Designing a nanobody against a bacterial heat-shock protein

The target is a heat-shock protein from Pseudomonadota, or possibly one domain of it. Its site spans helix, strand and loop, and mixes hydrophobic side chains with charged ones.

Target sequence: MSGAQRLDKWLWQTRFYKTRGLAQRMCAAGKVRINSQRVRKAHYALKPGDILTFPQGSRIRVVRILAMPERRGPAAEARLCYKDLEPDEVTREAPERGDSGARNNAGDTP

Starting nanobody: EVQLVESGGGLVQPGGSLRLSCAASGFSLSINPGIGWVRRAPGKGEELVAYLDTDDGDTDYADSVKGRFTISADISKNTAYLQMNSLRVEDTAVYYCAKPGGLSTGGRIHWGQGTLVTVSS

Structure prediction before any mutation:
Amino acid sequence: MSGAQRLDKWLWQTRFYKTRGLAQRMCAAGKVRINSQRVRKAHYALKPGDILTFPQGSRIRVVRILAMPERRGPAAEARLCYKDLEPDEVTREAPERGDSGARNNAGDTP
Amino acid sequence: EVQLVESGGGLVQPGGSLRLSCAASGFSLSINPGIGWVRRAPGKGEELVAYLDTDDGDTDYADSVKGRFTISADISKNTAYLQMNSLRVEDTAVYYCAKPGGLSTGGRIHWGQGTLVTVSS
Repeated sequence: MSGAQRLDKWLWQTRFYKTRGLAQRMCAAGKVRINSQRVRKAHYALKPGDILTFPQGSRIRVVRILAMPERRGPAAEARLCYKDLEPDEVTREAPERGDSGARNNAGDTP
Repeated sequence: EVQLVESGGGLVQPGGSLRLSCAASGFSLSINPGIGWVRRAPGKGEELVAYLDTDDGDTDYADSVKGRFTISADISKNTAYLQMNSLRVEDTAVYYCAKPGGLSTGGRIHWGQGTLVTVSS
């Protein structure tokens, strides 16, 4: 209908999480941030331009939303839907805030 | 209304070169950064071959094409390109231009119709 997509569905469609249930639990546990704000609503409406911070395995991912996939498709389609903002070194594409000294750009709780 | 029109595909011998073009209309390539080329070979899945961030110039390439393919864009002509050098038989595929569309286009990825590249001796 609109250009927005549910947070949990987006995370599943782009293959960051294997199941939608896992994505829902990560949101409920407060593990996902959008534009530096913790979000607990799995149905939060994402839009292009939003910046997400979330765990995937042992990594913390920071991505900018570029598009909403139409389905959970192959990795090539998923990769077009976001830009990875987490370079190997901190300052290259850092979010607007990061006050934790020498970590990734994981601004813990702004 | 939003369209991506590809051109430049064809038949080429191994070691040859081709340049693919992707002309955008209905929106600007600069509005939502990002444009990529995806290929689909027979019996294989889709592969993101090349990606360009049109804001900062970052590029990313599949390992299989690094050093041989170059993605670029001319914003004033609203056109992206894929220069393919040192072509190999395994590069045979249909190549699609893909553009994340942003809010004004519903947040969808826009795809061209695909152009066939055949590398054969």

Residues are numbered sequentially along each chain, not by an antibody scheme. All structures and outcomes here come from computation rather than measurement.

In the starting model, the binder's Leu48, Ala98, Ile109 and Trp111 gather around the target's helical Leu80, while aspartates in the CDR2 loop pair with target Arg79 and Lys83. Each trial makes one or two replacements in the binder and is compared with the template, the best design so far.

Trial 1. What happens with serine in place of Gly102 and glutamate in place of Leu103, both in CDR3? Prediction: The variant ranks far worse. In the template, Leu103 rests against target Pro48 and Gly102 grazes it, but the variant has no reliable placement on the target. A charge may suit the proline ring poorly, though this pair cannot separate the two effects.

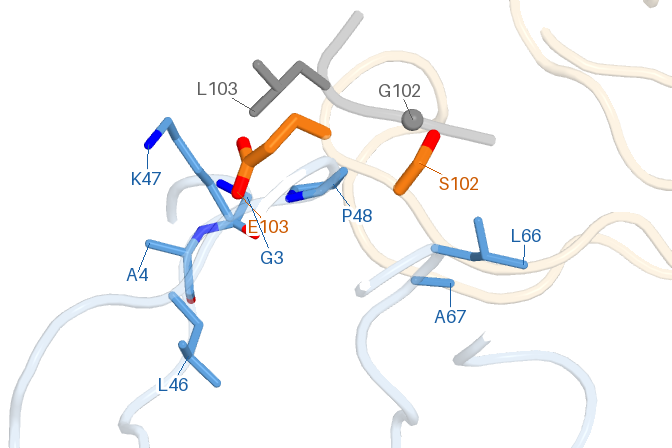
Serine in place of Gly102 and glutamate in place of Leu103, overlaid on the template's pose near target Pro48 and Leu66, with old side chains gray, new ones orange and target residues blue. These views use one predicted model apiece and draw its polar contacts as dashes; a bond that most other predictions lack is treated as absent in the text.

Trial 2. How about aspartate in place of Asn32 in CDR1, with tyrosine in place of Arg108 in CDR3? Prediction: This pair ranks far worse. Asn32 had a hydrogen bond to the backbone of target Leu66, and Arg108 a salt bridge to target Glu70. The new complex is too uncertain to show which replacement matters.

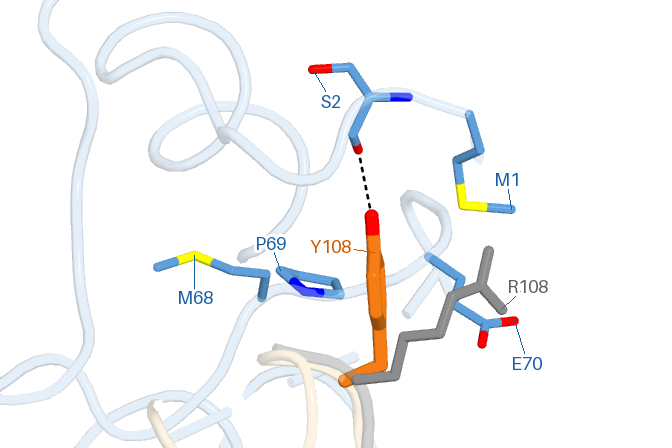
Tyrosine in place of Arg108, near target Met68, Pro69 and Glu70.

Trial 3. What does serine in place of Gly102 do alone? Prediction: By itself, it ranks far worse. The glycine only brushes target Pro48, yet replacing it leaves no dependable pose. The loop may need glycine's small size or backbone freedom, and this replacement could be enough to account for trial 1.

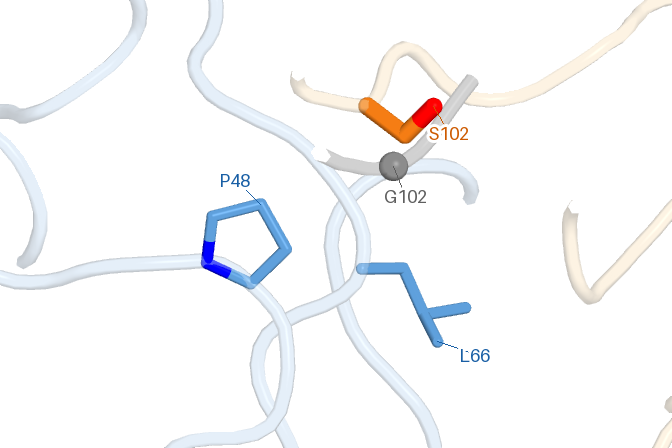
Serine in place of Gly102, near target Pro48 and Leu66.

Trial 4. What follows from tyrosine in place of Gly106 in CDR3? Prediction: The ranking is about the same, and the template stays. Glycine lightly touches target Gly3, while tyrosine finds no lasting partner. There seems to be room here for a ring, but little for it to do.

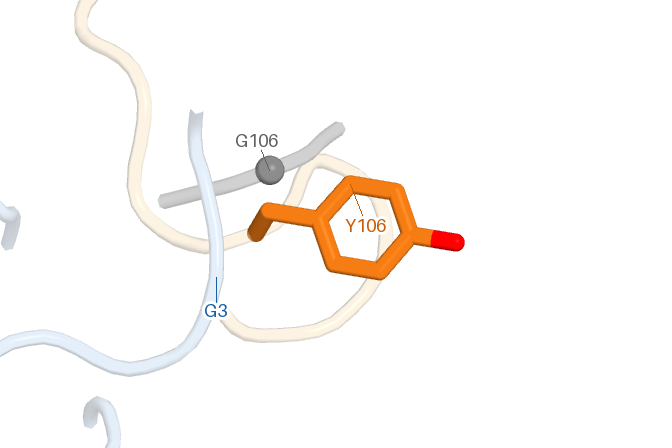
Tyrosine in place of Gly106, near target Gly3.

Trial 5. How does CDR3 respond to leucine in place of Gly107 and valine in place of Ile109? Prediction: The design ranks far worse. Gly107 had a backbone-to-backbone hydrogen bond with target Met68, and Ile109 lay against target Leu80 and Cys81. The variant cannot be placed with confidence. Leucine might crowd the backbone pairing, or the shorter valine might leave a gap.

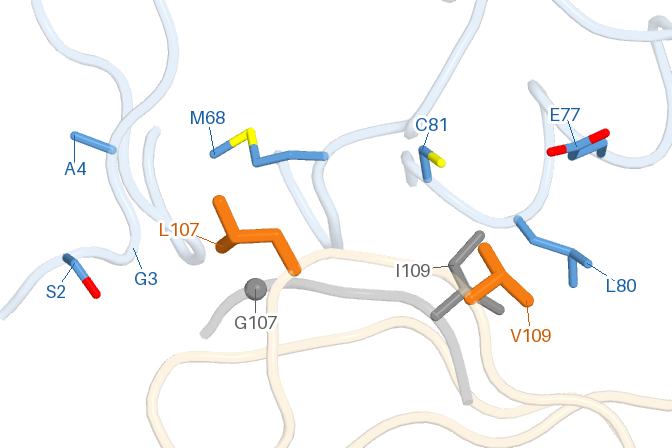
Leucine in place of Gly107 and valine in place of Ile109, near target Met68, Leu80 and Cys81.

Trial 6. What about arginine in place of Ile109? Prediction: It ranks far worse. Isoleucine's contact with target Leu80 and Cys81 gives way to an uncertain pose. A likely reason is the cost of putting a long, charged side chain against a nonpolar patch.

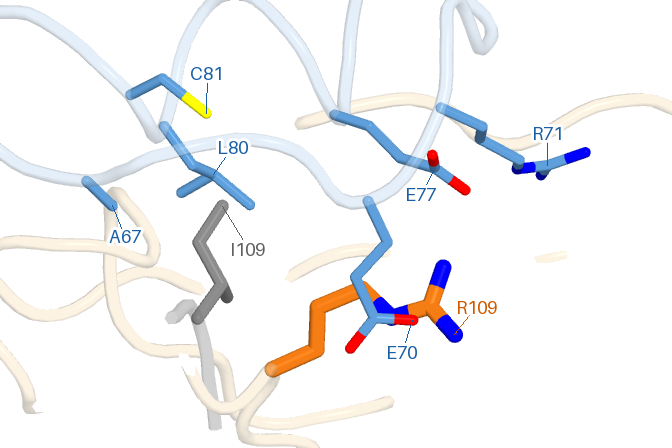
Arginine in place of Ile109, overlaid on the template's pose near target Glu77, Leu80 and Cys81.

Trial 7. Where do glutamate in place of Arg108 and valine in place of Ile109 leave the design? Prediction: Together they rank far worse. One reverses the charge facing target Glu70, and the other trims the side chain on target Leu80 and Cys81. No trustworthy arrangement emerges, and either repulsion or looser packing could be responsible.

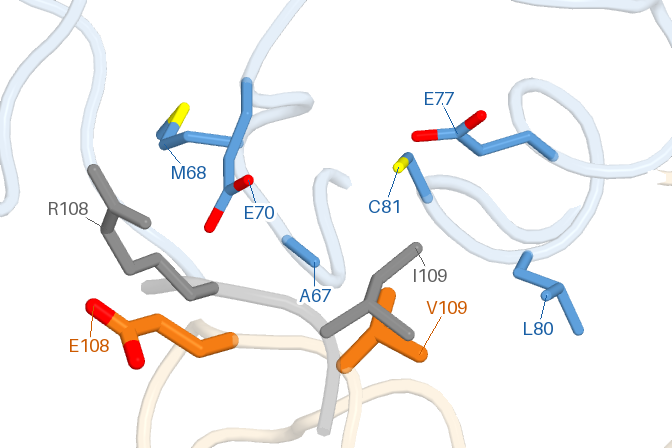
Glutamate in place of Arg108 and valine in place of Ile109, near target Glu70, Leu80 and Cys81.

Trial 8. What is the effect of arginine in place of Tyr51 in CDR2? Prediction: The variant ranks worse. Tyrosine skims target Leu66, Leu80 and Lys83, and arginine makes similarly faint contact with target Leu66, Arg79, Tyr82 and Lys83. Packing against Lys83 shifts from binder Asp53 to Asp58, and binder Glu46 leaves target Pro74. A positive charge may be unwelcome so near two basic target residues.

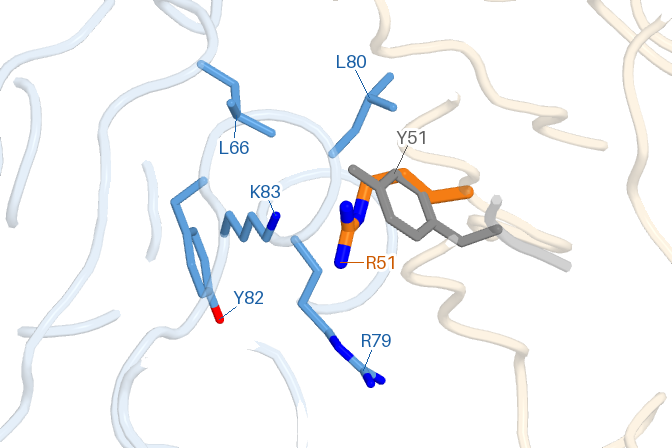
Arginine in place of Tyr51, near target Arg79, Leu80 and Lys83.

Trial 9. How does serine in place of Pro33 in CDR1 fare? Prediction: It ranks far worse. Proline has only marginal contact with target Leu66, so contacts do not explain why the pose becomes unreliable. Its rigid ring may hold the loop in shape.

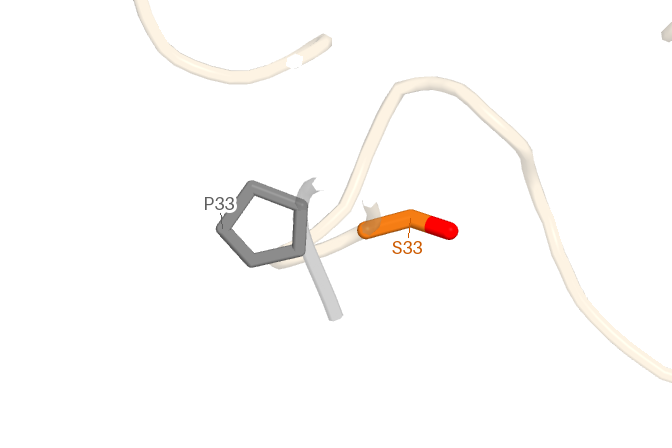
Serine in place of Pro33, overlaid on the template's pose, with no target residue close enough to draw.

Trial 10. What comes of asparagine in place of Pro33 with tyrosine in place of Gly107? Prediction: The combination ranks worse. It alters both the proline beside target Leu66 and the glycine bonded to target Met68, and the resulting pose is doubtful. Both original residues have unusual backbone preferences, so either loop might change shape.

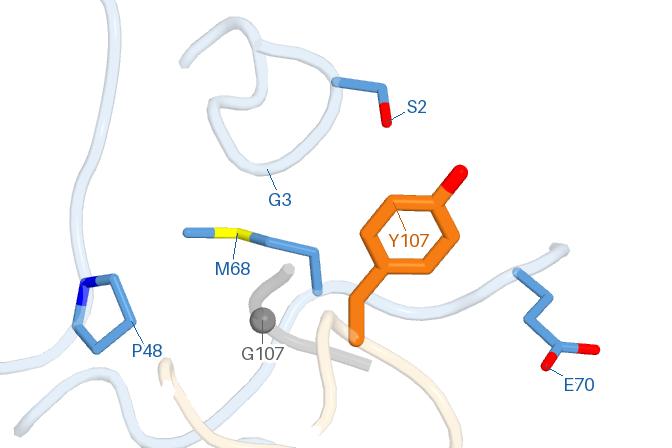
Tyrosine in place of Gly107, near target Gly3, Met68 and Glu70.

Trial 11. And alanine in place of Pro33 with isoleucine in place of Leu103? Prediction: This design ranks far worse. The original residues meet target Leu66 and Pro48 respectively, while their replacements cannot be reliably located. Given trial 9, losing the proline may suffice, so isoleucine's own effect remains unknown.

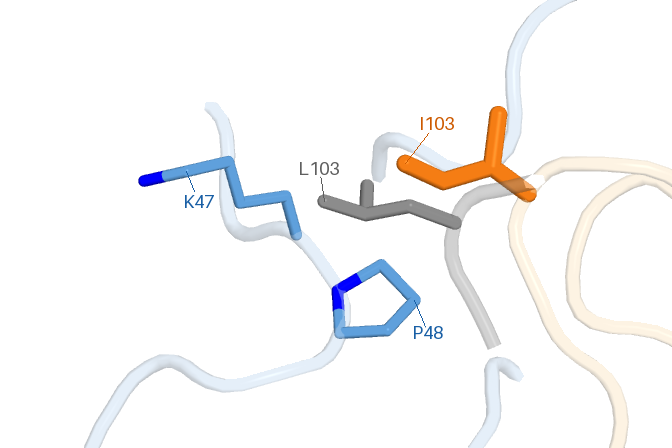
Isoleucine in place of Leu103, near target Lys47 and Pro48.

Trial 12. What happens with tyrosine in place of Asp53 in CDR2? Prediction: The variant ranks far better and becomes the template. Aspartate had a salt bridge to target Lys83. Tyrosine gives that up but still lies along the lysine, and also reaches target Leu66. Elsewhere, binder Val38 meets target Leu80, binder Tyr51 hydrogen-bonds to that leucine's backbone, and binder Asp55 pairs with target Arg64, although binder Glu46 leaves target Pro74. The ring probably covers nonpolar surface that aspartate could not, helping its neighbours settle.

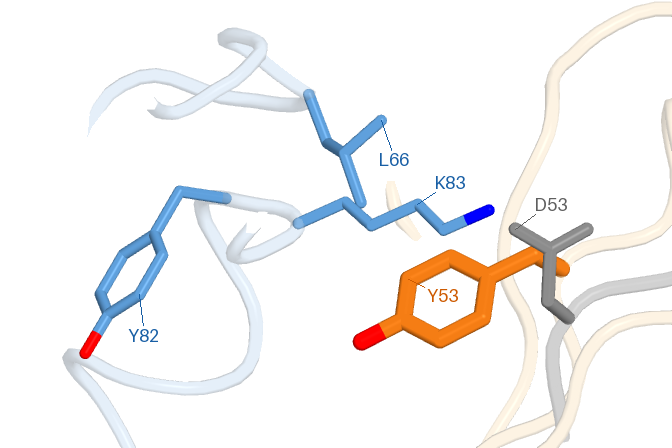
Tyrosine in place of Asp53, near target Leu66, Tyr82 and Lys83.

Trial 13. How does this template take serine in place of Pro33 and arginine in place of Ile109? Prediction: The pair ranks far worse. Pro33 had grazed target Leu66, and Ile109 had nestled against target Ala67, Leu80 and Cys81. Now no convincing pose remains. Each replacement was harmful alone, and Tyr53 does not rescue them together.

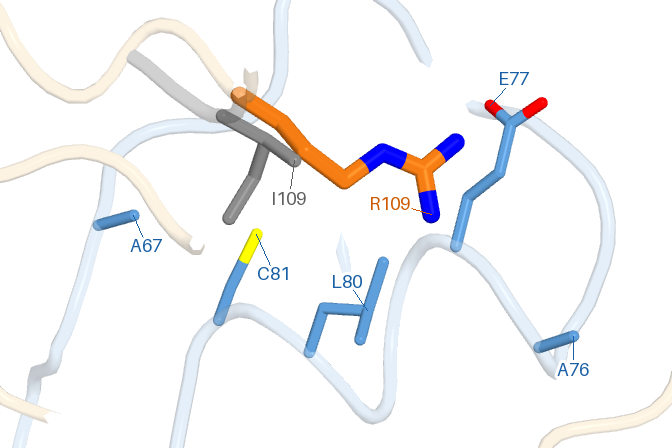
Arginine in place of Ile109, overlaid on the template's pose near target Ala67, Leu80 and Cys81.

Trial 14. What about lysine in place of Asp58 in CDR2, with glutamate in place of Gly106 in CDR3? Prediction: The design ranks better, and both replacements enter the template. Position 58 trades a salt bridge with target Lys83 for one with target Glu89, while binder Asp55 picks up Lys83. Where glycine only brushed target Gly3, Glu106 forms a backbone-to-backbone hydrogen bond with it and leans on target Ser2. Binder Arg108 loses its contact with target Glu70. The gain may come from wider charge pairing, the new backbone bond, or both.

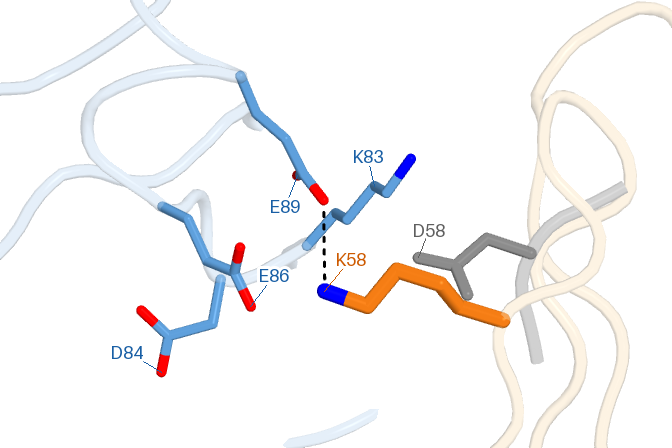
Lysine in place of Asp58, near target Lys83, Asp84, Glu86 and Glu89.

Trial 15. What does glutamine in place of Tyr53 do? Prediction: It ranks far worse. In this template, tyrosine touches target Leu66 and Lys83 and hydrogen-bonds to the backbone of target Tyr82, whereas glutamine keeps only the Lys83 contact. Binder Tyr51 moves its hydrogen bond from target Leu80 to Tyr82, and binder Glu46 and Trp111 lose their packing against target Glu77. New packing by binder Asp55 and Pro100 apparently cannot make up for the ring.

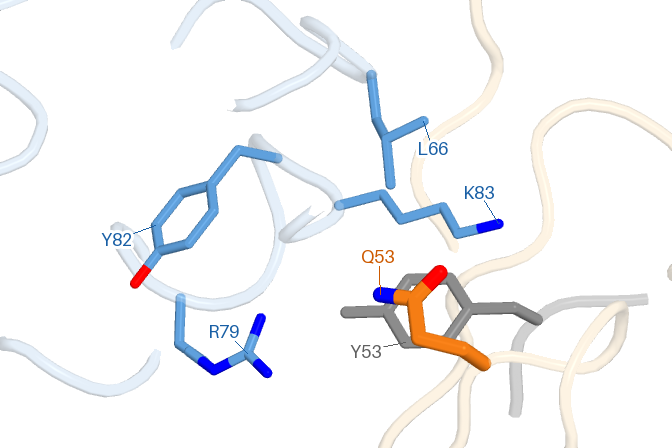
Glutamine in place of Tyr53, near target Leu66, Tyr82 and Lys83.

Trial 16. How does tyrosine in place of Glu106 compare? Prediction: The ranking is essentially unchanged, so Glu106 stays. Tyrosine keeps the contact with target Ser2 but lacks the backbone bond to target Gly3. Neither that bond nor the negative charge seems essential.

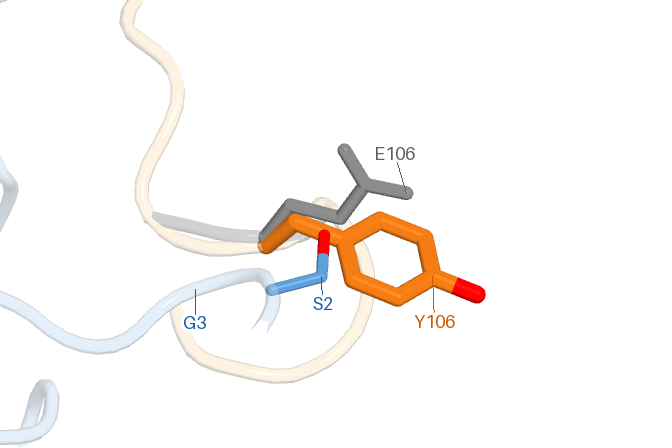
Tyrosine in place of Glu106, near target Ser2 and Gly3.

Trial 17. What follows from tryptophan in place of both Ala98 and Gly107 in CDR3? Prediction: The result ranks far worse. Ala98 had sat against target Leu80 and Gly107 along the backbone of target Met68, but the variant has no well-defined placement. Either close approach may lack room for so large a ring.

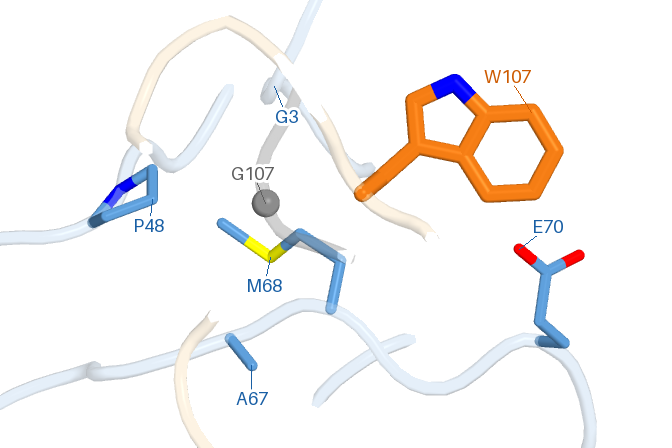
Tryptophan in place of Gly107, overlaid on the template's pose near target Ala67, Met68 and Glu70.

Trial 18. How does CDR2 respond to tyrosine in place of Asp56 and histidine in place of Lys58? Prediction: The variant ranks far worse. The original residues form salt bridges with target Lys83 and Glu89 respectively, and without them the pose is uncertain. Losing those charges plausibly outweighs any relief of repulsion between Asp56 and target Glu93, though neither replacement is tested alone.

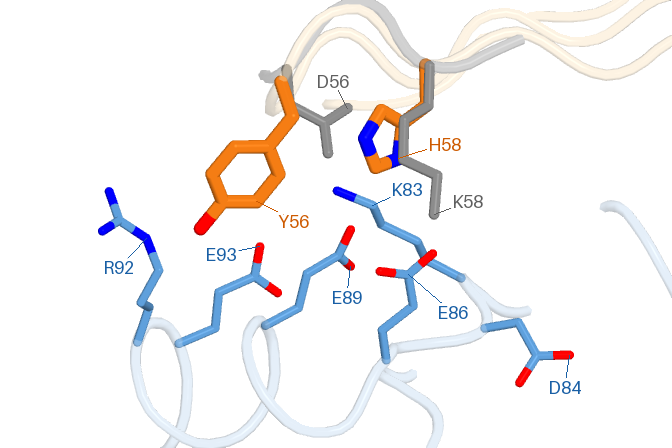
Tyrosine in place of Asp56 and histidine in place of Lys58, overlaid on the template's pose near target Lys83, Glu89 and Glu93.

The best design overall comes from trial 14, with tyrosine in place of Asp53, lysine in place of Asp58 and glutamate in place of Gly106. It ranks far better than the start and its interface is confidently predicted, though whether it really binds is unknown.

Final sequence: EVQLVESGGGLVQPGGSLRLSCAASGFSLSINPGIGWVRRAPGKGEELVAYLYTDDGKTDYADSVKGRFTISADISKNTAYLQMNSLRVEDTAVYYCAKPGGLSTEGRIHWGQGTLVTVSS

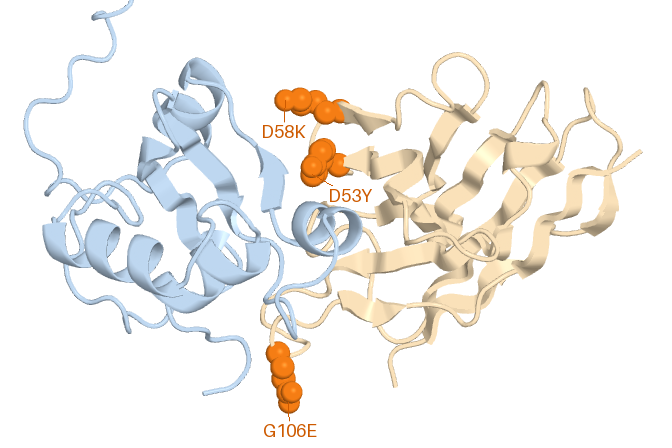
The whole final complex, with the target pale blue, the binder pale orange and the side chains that differ from the start as orange spheres.

What does this target want from a binder? The predictions favor a nonpolar core over target Leu66 and Leu80. Binder Val38, Tyr51, Ala98, Ile109 and Trp111 surround Leu80, while binder Tyr53 and Pro100 cover Leu66. The clearest preference is for tyrosine at position 53, where it spans target Leu66 and Lys83 and outranks both aspartate and glutamine.

Around that core, the predictions favor complementary charges in CDR2: Asp55 facing target Arg64 and Lys83, Asp56 facing target Lys83, Lys58 facing target Glu89, and Asp60 facing target Arg79. The best model also keeps hydrogen bonds from binder Asn32 and Gly107 to the target's backbone. Binder position 106 is permissive, accommodating glycine, glutamate or tyrosine.

The predictions argue against arginine at binder positions 51 and 109, and for keeping Pro33 and Gly102, which hardly touch the target but may shape their loops. Bulky side chains at binder positions 98 and 107 also look best avoided, although that evidence comes only from paired replacements.